# Mutations in a minibinder against a DUF2203 domain-containing protein

The target is a DUF2203 domain-containing protein from a Chloroflexota bacterium.

Target sequence: MDSFDRYFTEEEANALLEELLPDIELLISTRNRIVEIQPEFDSGLQKALGNGGSHATGELLILMGRIQRLVERIQRTGALVKNLEQGLLDFPAEREGRTVYLCWQYGEPTVAYWHDIDAGFAGRQPL

Starting binder sequence: PTERQRVEEEIQRITAAAARSPEGASPEQARELARLDRRYAELYAEEIVQIGREQGIEAGLRAMAKLVRLILFGVD

Co-folded model of the target and the binder:
Amino acid sequence: MDSFDRYFTEEEANALLEELLPDIELLISTRNRIVEIQPEFDSGLQKALGNGGSHATGELLILMGRIQRLVERIQRTGALVKNLEQGLLDFPAEREGRTVYLCWQYGEPTVAYWHDIDAGFAGRQPL
Amino acid sequence: PTERQRVEEEIQRITAAAARSPEGASPEQARELARLDRRYAELYAEEIVQIGREQGIEAGLRAMAKLVRLILFGVD
């Protein structure tokens, strides 16, 4: 049985989700910005210039640090960040005597699904 | 608390103050948030290097790779 720092009811997960929405939105937009600028910093061969000519400079480092900060902040609450592109969060919960994840995707109005720990988003079922 | 944690707390304090303002973040608040973002990133990079010194370069690279995988693909 997996052990988590916190287990959520549906009501607790939904209440926390409301508090996390600004962080989740910044997380998604930051991830999208990284993807947008990465090809420009990966252009051309940089083998001779890689040590001094890296285009993955302070901007990329700052954006990656922001991702790390937001993920740590969200996960400190007990929620789990599963996918930044789709905005997936899981909340550990107990269901019928076993540990599951309550599952939410950005854009859904509430936490309304669950899945077994190893089933992932594709295997989620309505609460 | 670590210096990185103190920086995160200050970012949060300024962000919360800006959210309560009818005009949002002032130019001074925006500049300070940008400075703190840079400082956070520097401190995180230093922690990765320190992991490499203490546990070997492979461990440091693994920590950074975990973040890159999350950004690009999801699941940890």

All structures and all changes in binding described here come from computation, not from measurement.

## R38→W and A41→Y

The starting design serves as the first template, the design to which mutations are applied. In its helix 2, R38 rests against target I62, and A41 against target L61 and I62. Making both aromatic brings a predicted loss, so the template stays.

The variant cannot be placed reliably on the target. Bulky rings may crowd the helices where they meet, though the effects of the two mutations cannot be separated.

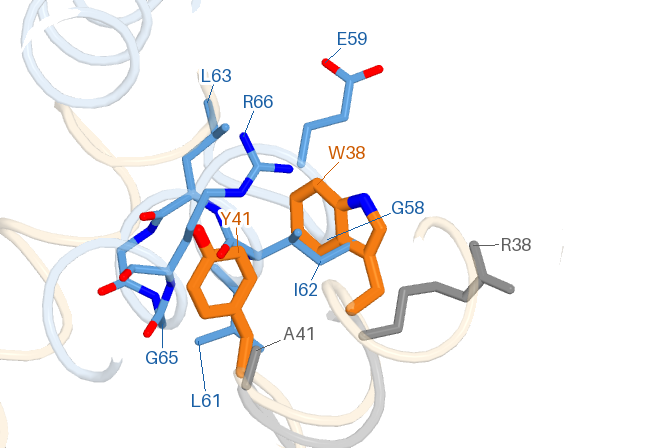
R38→W and A41→Y laid onto the template's pose near target L61, I62 and G65, with old side chains in gray, new ones in orange and target residues in blue. Each close-up shows one of several predicted models, with close polar atoms joined by dashes; the text follows the consensus of the predictions, so the two can differ.

## Q12→F

Binder Q12, in helix 1, lies against target R73 and hydrogen-bonds to it. With phenylalanine here, the result is a predicted loss, and the glutamine is retained.

The modelled complex is too uncertain to show new contacts. A phenyl ring cannot make the amide's hydrogen bond, which may account for the cost.

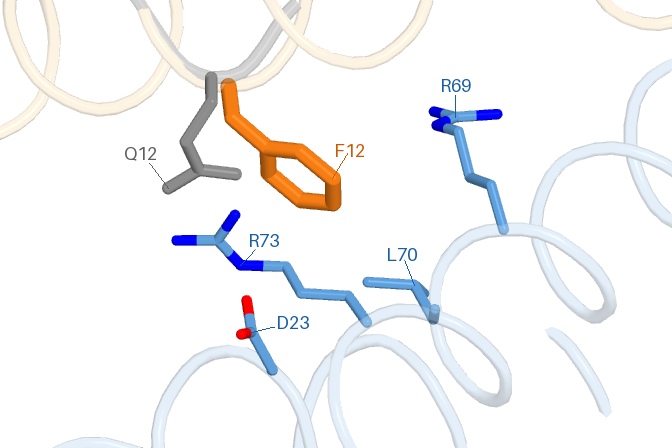
Q12→F beside target R69, L70 and R73.

## D37→W and D76→S

In binder helix 2, D37 forms salt bridges with target R66 and R69 and touches I62. D76, at the binder's C-terminus, only grazes target K82. Replacing both acids produces a large predicted loss, and neither mutation is kept.

No dependable binding arrangement emerges. Position 37 is the likelier cause, since its charge pairs with the arginines, but this variant does not isolate it.

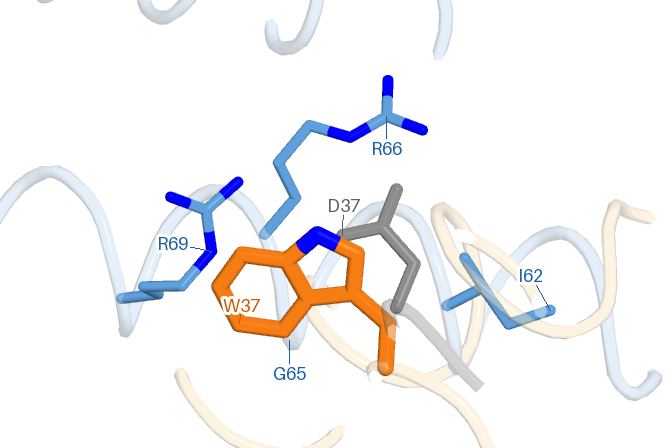
D37→W laid onto the template's pose, with target I62, R66 and R69.

## E8→G

E8, in binder helix 1, leans on target R69 and forms a salt bridge with R76. Removing its side chain leaves predicted binding about the same, and the template keeps E8.

G8 makes only faint contact with target R69. The salt bridge from binder D37 to target R69 also disappears, as does the hydrogen bond from binder Y40 to target E72. The contacts do not explain why so little changes, but the glutamate appears dispensable.

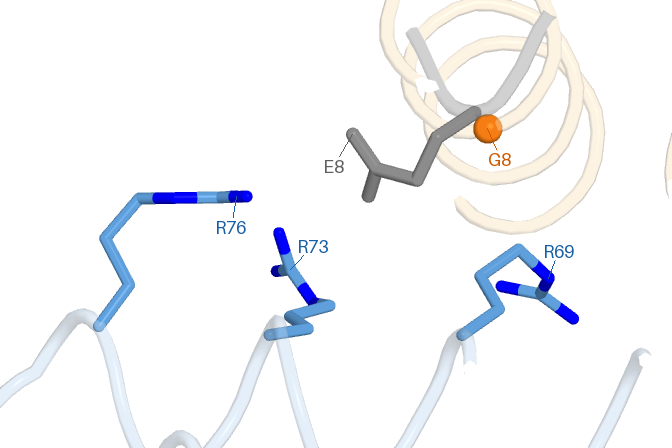
E8→G with target R69, R73 and R76.

## L72→Y

Binder L72, near the end of helix 3, just reaches target R31 and Q38. Tyrosine in its place gives a predicted gain, and this variant becomes the template.

Y72 settles against target V35 and Q38 and hydrogen-bonds to Q38, while binder L70 adds contacts with target V81 and K82. Tyrosine probably suits this partly polar patch because it reaches farther than leucine and combines a nonpolar ring with a hydroxyl.

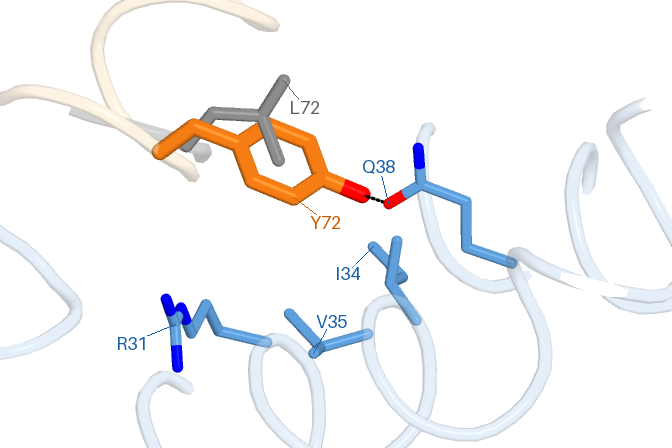
L72→Y among target R31, I34, V35 and Q38.

## L67→G

L67 in binder helix 3 sits against target M64, I67 and Q68. A predicted loss follows when it is cut back to glycine, so the leucine stays.

G67 has no stable contact with the target, and the binder shifts. Binder I71 comes to rest on target R31, but binder E8, R38 and Y44 give up interactions with target R73, I62 and Q68, respectively. The leucine likely helps seat helix 3, and glycine may also make that helix less stable.

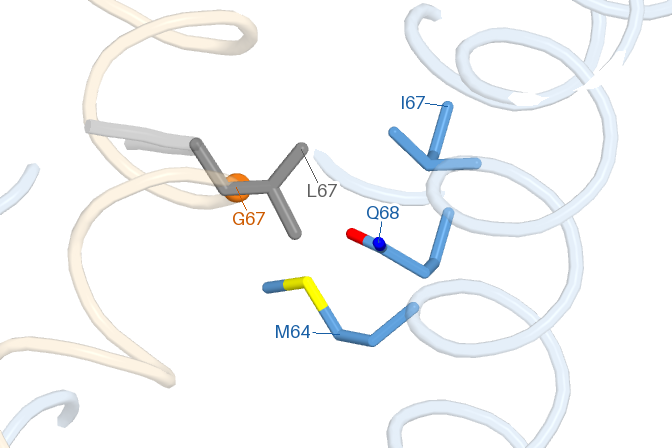
L67→G opposite target M64, I67 and Q68.

## Y44→H

In the template, binder Y44 of helix 2 lies along target Q68 and hydrogen-bonds to it. The histidine variant shows a predicted loss and is set aside.

H44 touches target G65 and Q68 without that hydrogen bond, and binder Q12 loses its bond to target R73. New contacts elsewhere, including binder M64 with target L49 and binder V68 with target F41, do not compensate. The smaller ring may be a poorer match for target Q68.

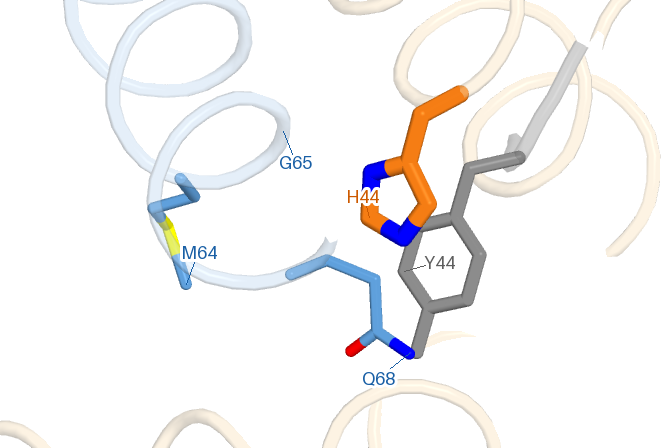
Y44→H next to target M64, G65 and Q68.

## D37→Q

This mutation puts a neutral amide at binder position 37, where aspartate pairs with target R66 and R69. The predicted loss is large, and D37 remains.

The variant has no well-defined position on the target. Glutamine can still hydrogen-bond and is much smaller than tryptophan, so the result suggests that the arginines call for negative charge rather than polarity alone.

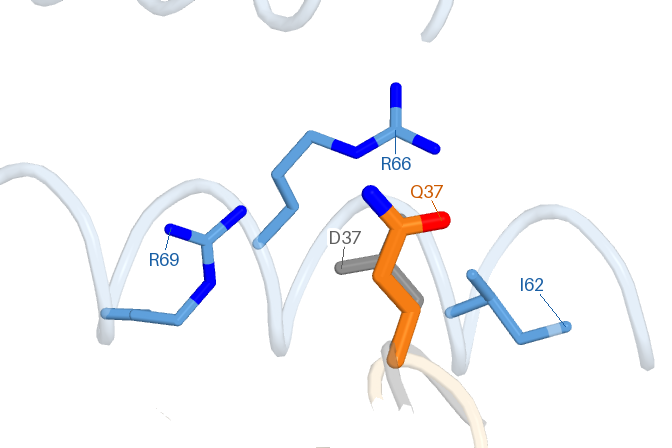
D37→Q laid onto the template's pose, near target I62, R66 and R69.

## L67→F and L70→M

Two leucines of binder helix 3 change together. L67 meets target M64, I67 and Q68, while L70 nestles among target V71, V81, K82 and L84. The pair yields a predicted loss and is not carried forward.

F67 keeps the leucine's partners, but M70 only brushes target V71 and L84. Binder L61, A65 and V68 pick up contacts with target L49, L45 and F41, respectively. Looser packing at position 70 is a plausible cause, although a cost from F67 cannot be excluded.

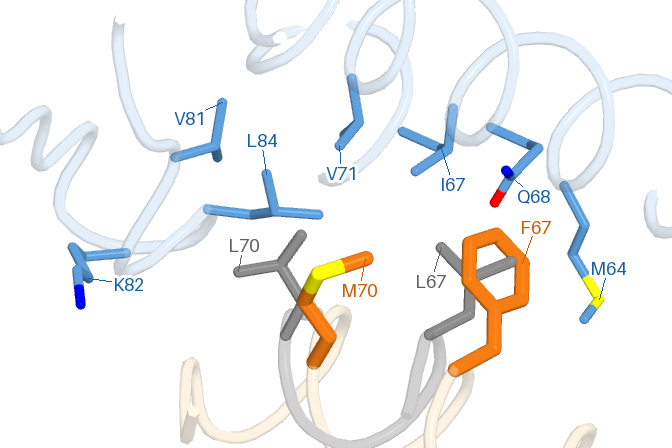
L67→F and L70→M with target M64, I67, Q68, V71, V81, K82 and L84.

## I71→L

Binder I71, in helix 3, presses against target I34 and M64, and its backbone hydrogen-bonds to target R31. Exchanging it for its isomer causes a large predicted loss. The template keeps I71.

The prediction gives no trustworthy contacts for L71. Because size and hydrophobicity hardly change, shape is the likely issue: isoleucine branches closer to the backbone and may fill this site in a way leucine cannot.

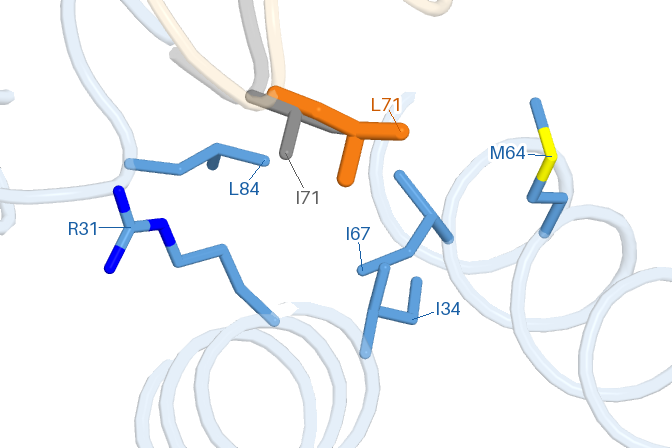
I71→L among target R31, I34, M64 and I67.

## I11→T and L70→F

I11 in binder helix 1 touches target R69, and binder L70 occupies the patch formed by target V71, V81, K82 and L84. Together the mutations lead to a large predicted loss, and both are dropped.

How this variant would dock is unclear. Phenylalanine may be too big for the leucine's site, while threonine offers less nonpolar surface and favors helices less than isoleucine. Either or both could be responsible.

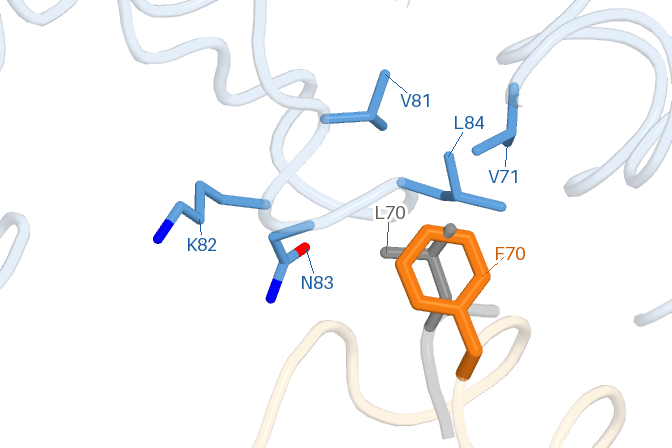
L70→F beside target V71, V81, K82 and L84.

## Y72→A and V75→P

Binder Y72 contacts target V35 and hydrogen-bonds to Q38. V75, in the binder's tail, lies against K82 on a target strand, and their backbones share a hydrogen bond. This variant registers a large predicted loss, leaving the template as it is.

No reliable complex is modelled. Alanine removes the ring that earlier improved predicted binding, and proline restricts the backbone and lacks an amide hydrogen to donate. Each could loosen this end of the binder, but their shares are unknown.

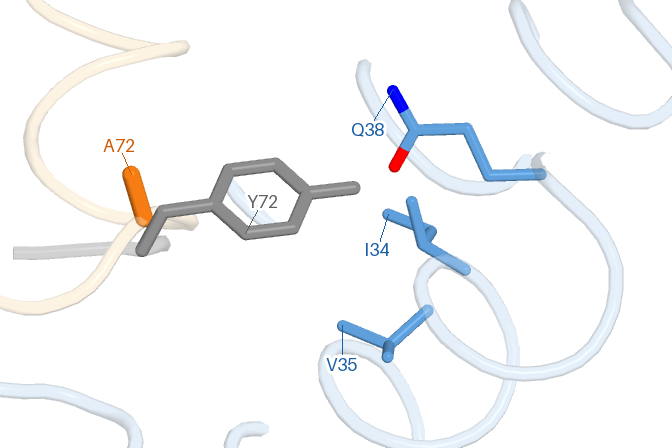
Y72→A near target I34, V35 and Q38.

## I11→W

Binder I11, which rests on target R69, is here mutated alone. Tryptophan results in a predicted loss and is not adopted.

W11 spreads over target R66, R69 and L70, and binder L61 and M64 reach target L49. However, binder R4 and Y40 lose their polar links to target E72. Binder E8 also loses a salt bridge with target R73 and ends up near the like-charged E72. The ring seems to add packing at the expense of the surrounding polar network.

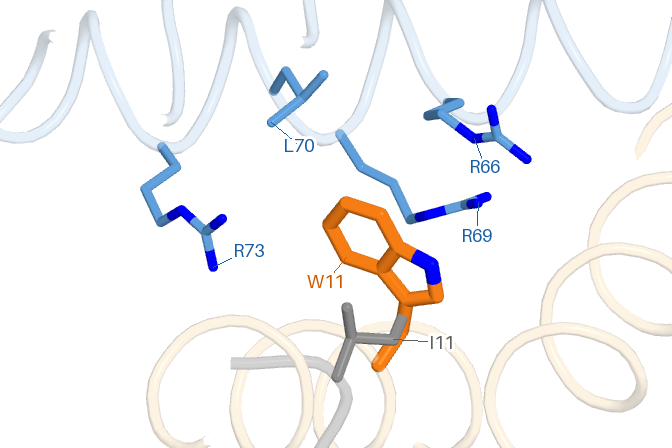
I11→W with target R66, R69, L70 and R73.

## D37→E

Binder D37, the salt-bridge partner of target R66 and R69, is lengthened by one methylene group. The outcome is a predicted gain, and E37 joins Y72 in the template.

E37 keeps the salt bridges and also lies against target R66. Elsewhere, binder M64 meets target L49, binder V68 meets target F41, and binder Y72 hydrogen-bonds to the backbone of target Q38. Glutamate probably delivers the same charge with a more comfortable reach, and it generally suits a helix better than aspartate.

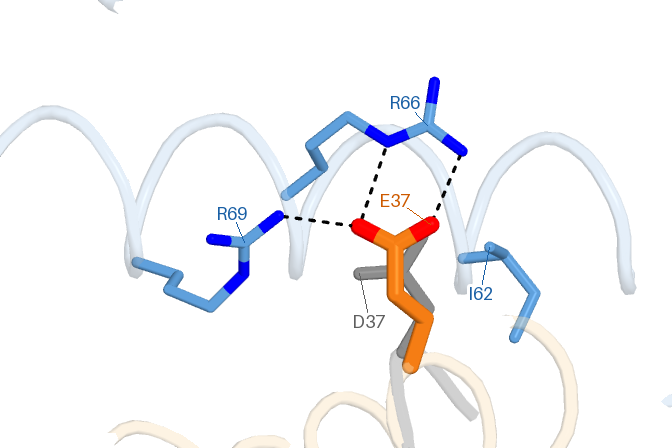
D37→E facing target I62, R66 and R69.

## A41→I

The methyl group of binder A41 sits against target L61 and I62. Enlarging it to isoleucine incurs a large predicted loss, so alanine is retained.

The binder's placement becomes uncertain. Helix 2 probably runs too close to the target here to admit a bulky, branched side chain, a reading consistent with the earlier variant containing A41→Y.

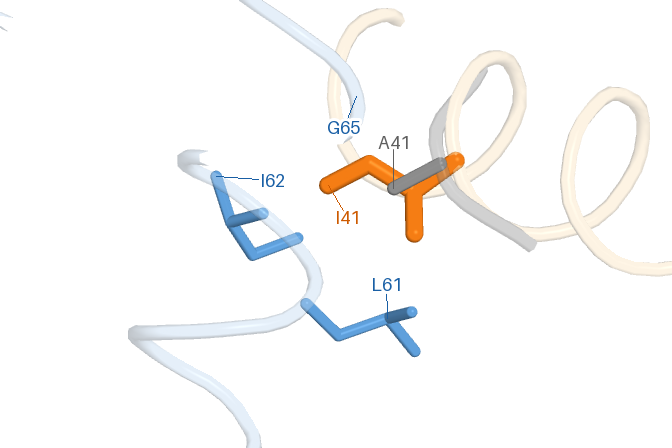
A41→I laid onto the template's pose, by target L61, I62 and G65.

## E37→W

The template's E37 lies along target R66 and pairs with both R66 and R69. Tryptophan at this position gives a large predicted loss, and E37 stays.

New contacts cannot be assigned with confidence. With no accompanying mutation this time, the effect belongs to position 37. Bulk may contribute, but the missing negative charge is the simplest explanation that covers both tryptophan and glutamine.

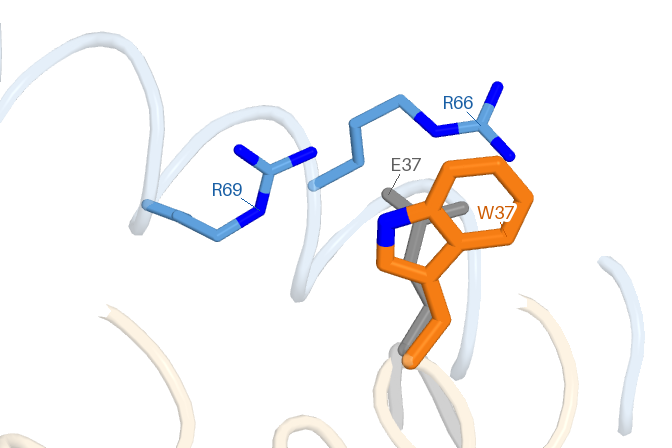
E37→W laid onto the template's pose, with target R66 and R69.

## E8→M and A41→S

Binder E8 touches target R69 and forms a salt bridge with R76, while binder A41 faces target L61 and I62. Combined, the mutations deliver a predicted gain, and both enter the template.

M8 lies across target E72 and R73. S41 fits against target I62 and G65 and hydrogen-bonds to the backbone of R66. Binder E37 adds packing with target R69, and binder Y44 with target M64 and G65. In helix 1, binder R4, I11 and Q12 lose interactions with target E72, R69 and R73, respectively.

Serine may be small enough for the narrow gap while adding a polar bond, and methionine may suit the aliphatic stems of the target's charged residues. Neither mutation can be credited alone.

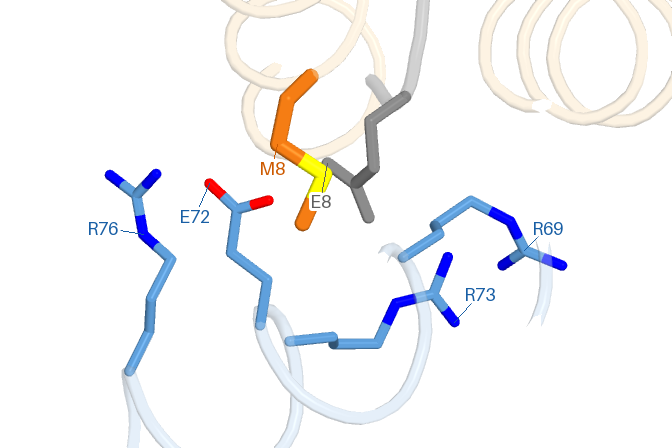
E8→M alongside target R69, E72, R73 and R76.

## The design with E8→M, D37→E, A41→S and L72→Y

This last template is the best design overall, with a large predicted gain over the start and a confidently modelled interface.

Final binder sequence: PTERQRVMEEIQRITAAAARSPEGASPEQARELARLERRYSELYAEEIVQIGREQGIEAGLRAMAKLVRLIYFGVD

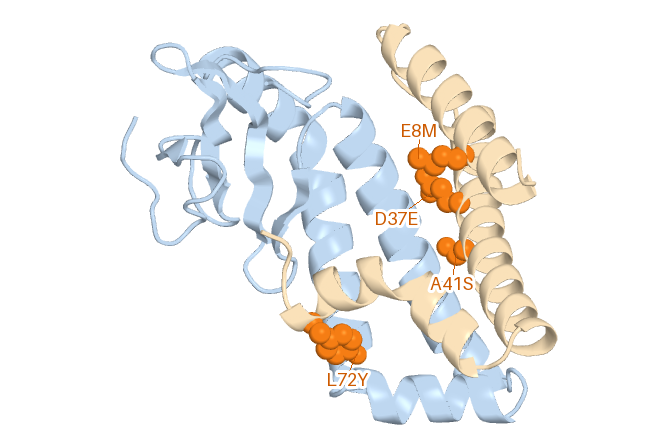
The whole final complex, with the target in pale blue, the binder in pale orange and the side chains of M8, E37, S41 and Y72 as orange spheres.

## What the predictions favor

On binder helix 2, the predictions favor an acid at position 37, with glutamate ahead of aspartate. It faces a cluster of target arginines, pairing with R69 and R73 in the final model. Position 41 calls for a small side chain, alanine or serine, against target I62 and G65. At position 44, tyrosine is preferred to histidine beside target Q68.

On binder helix 3, they favor closely fitted nonpolar side chains: L67 against target M64 and I67, L70 against target V71, V81 and L84, and I71 against target I34 and M64. Tyrosine at binder position 72 extends this surface to target V35 and F41 while hydrogen-bonding to Q38. The backbone bond from binder V75 to target K82 looks worth preserving, though it is never tested alone.

Binder helix 1 is more permissive at position 8, which needs no charge, but large aromatics at 11 or 12 bring predicted losses. The main things to avoid in the binder are a neutral residue at 37, bulk at 41, and removing or reshaping the nonpolar side chains of helix 3, where even I71→L carries a large predicted cost.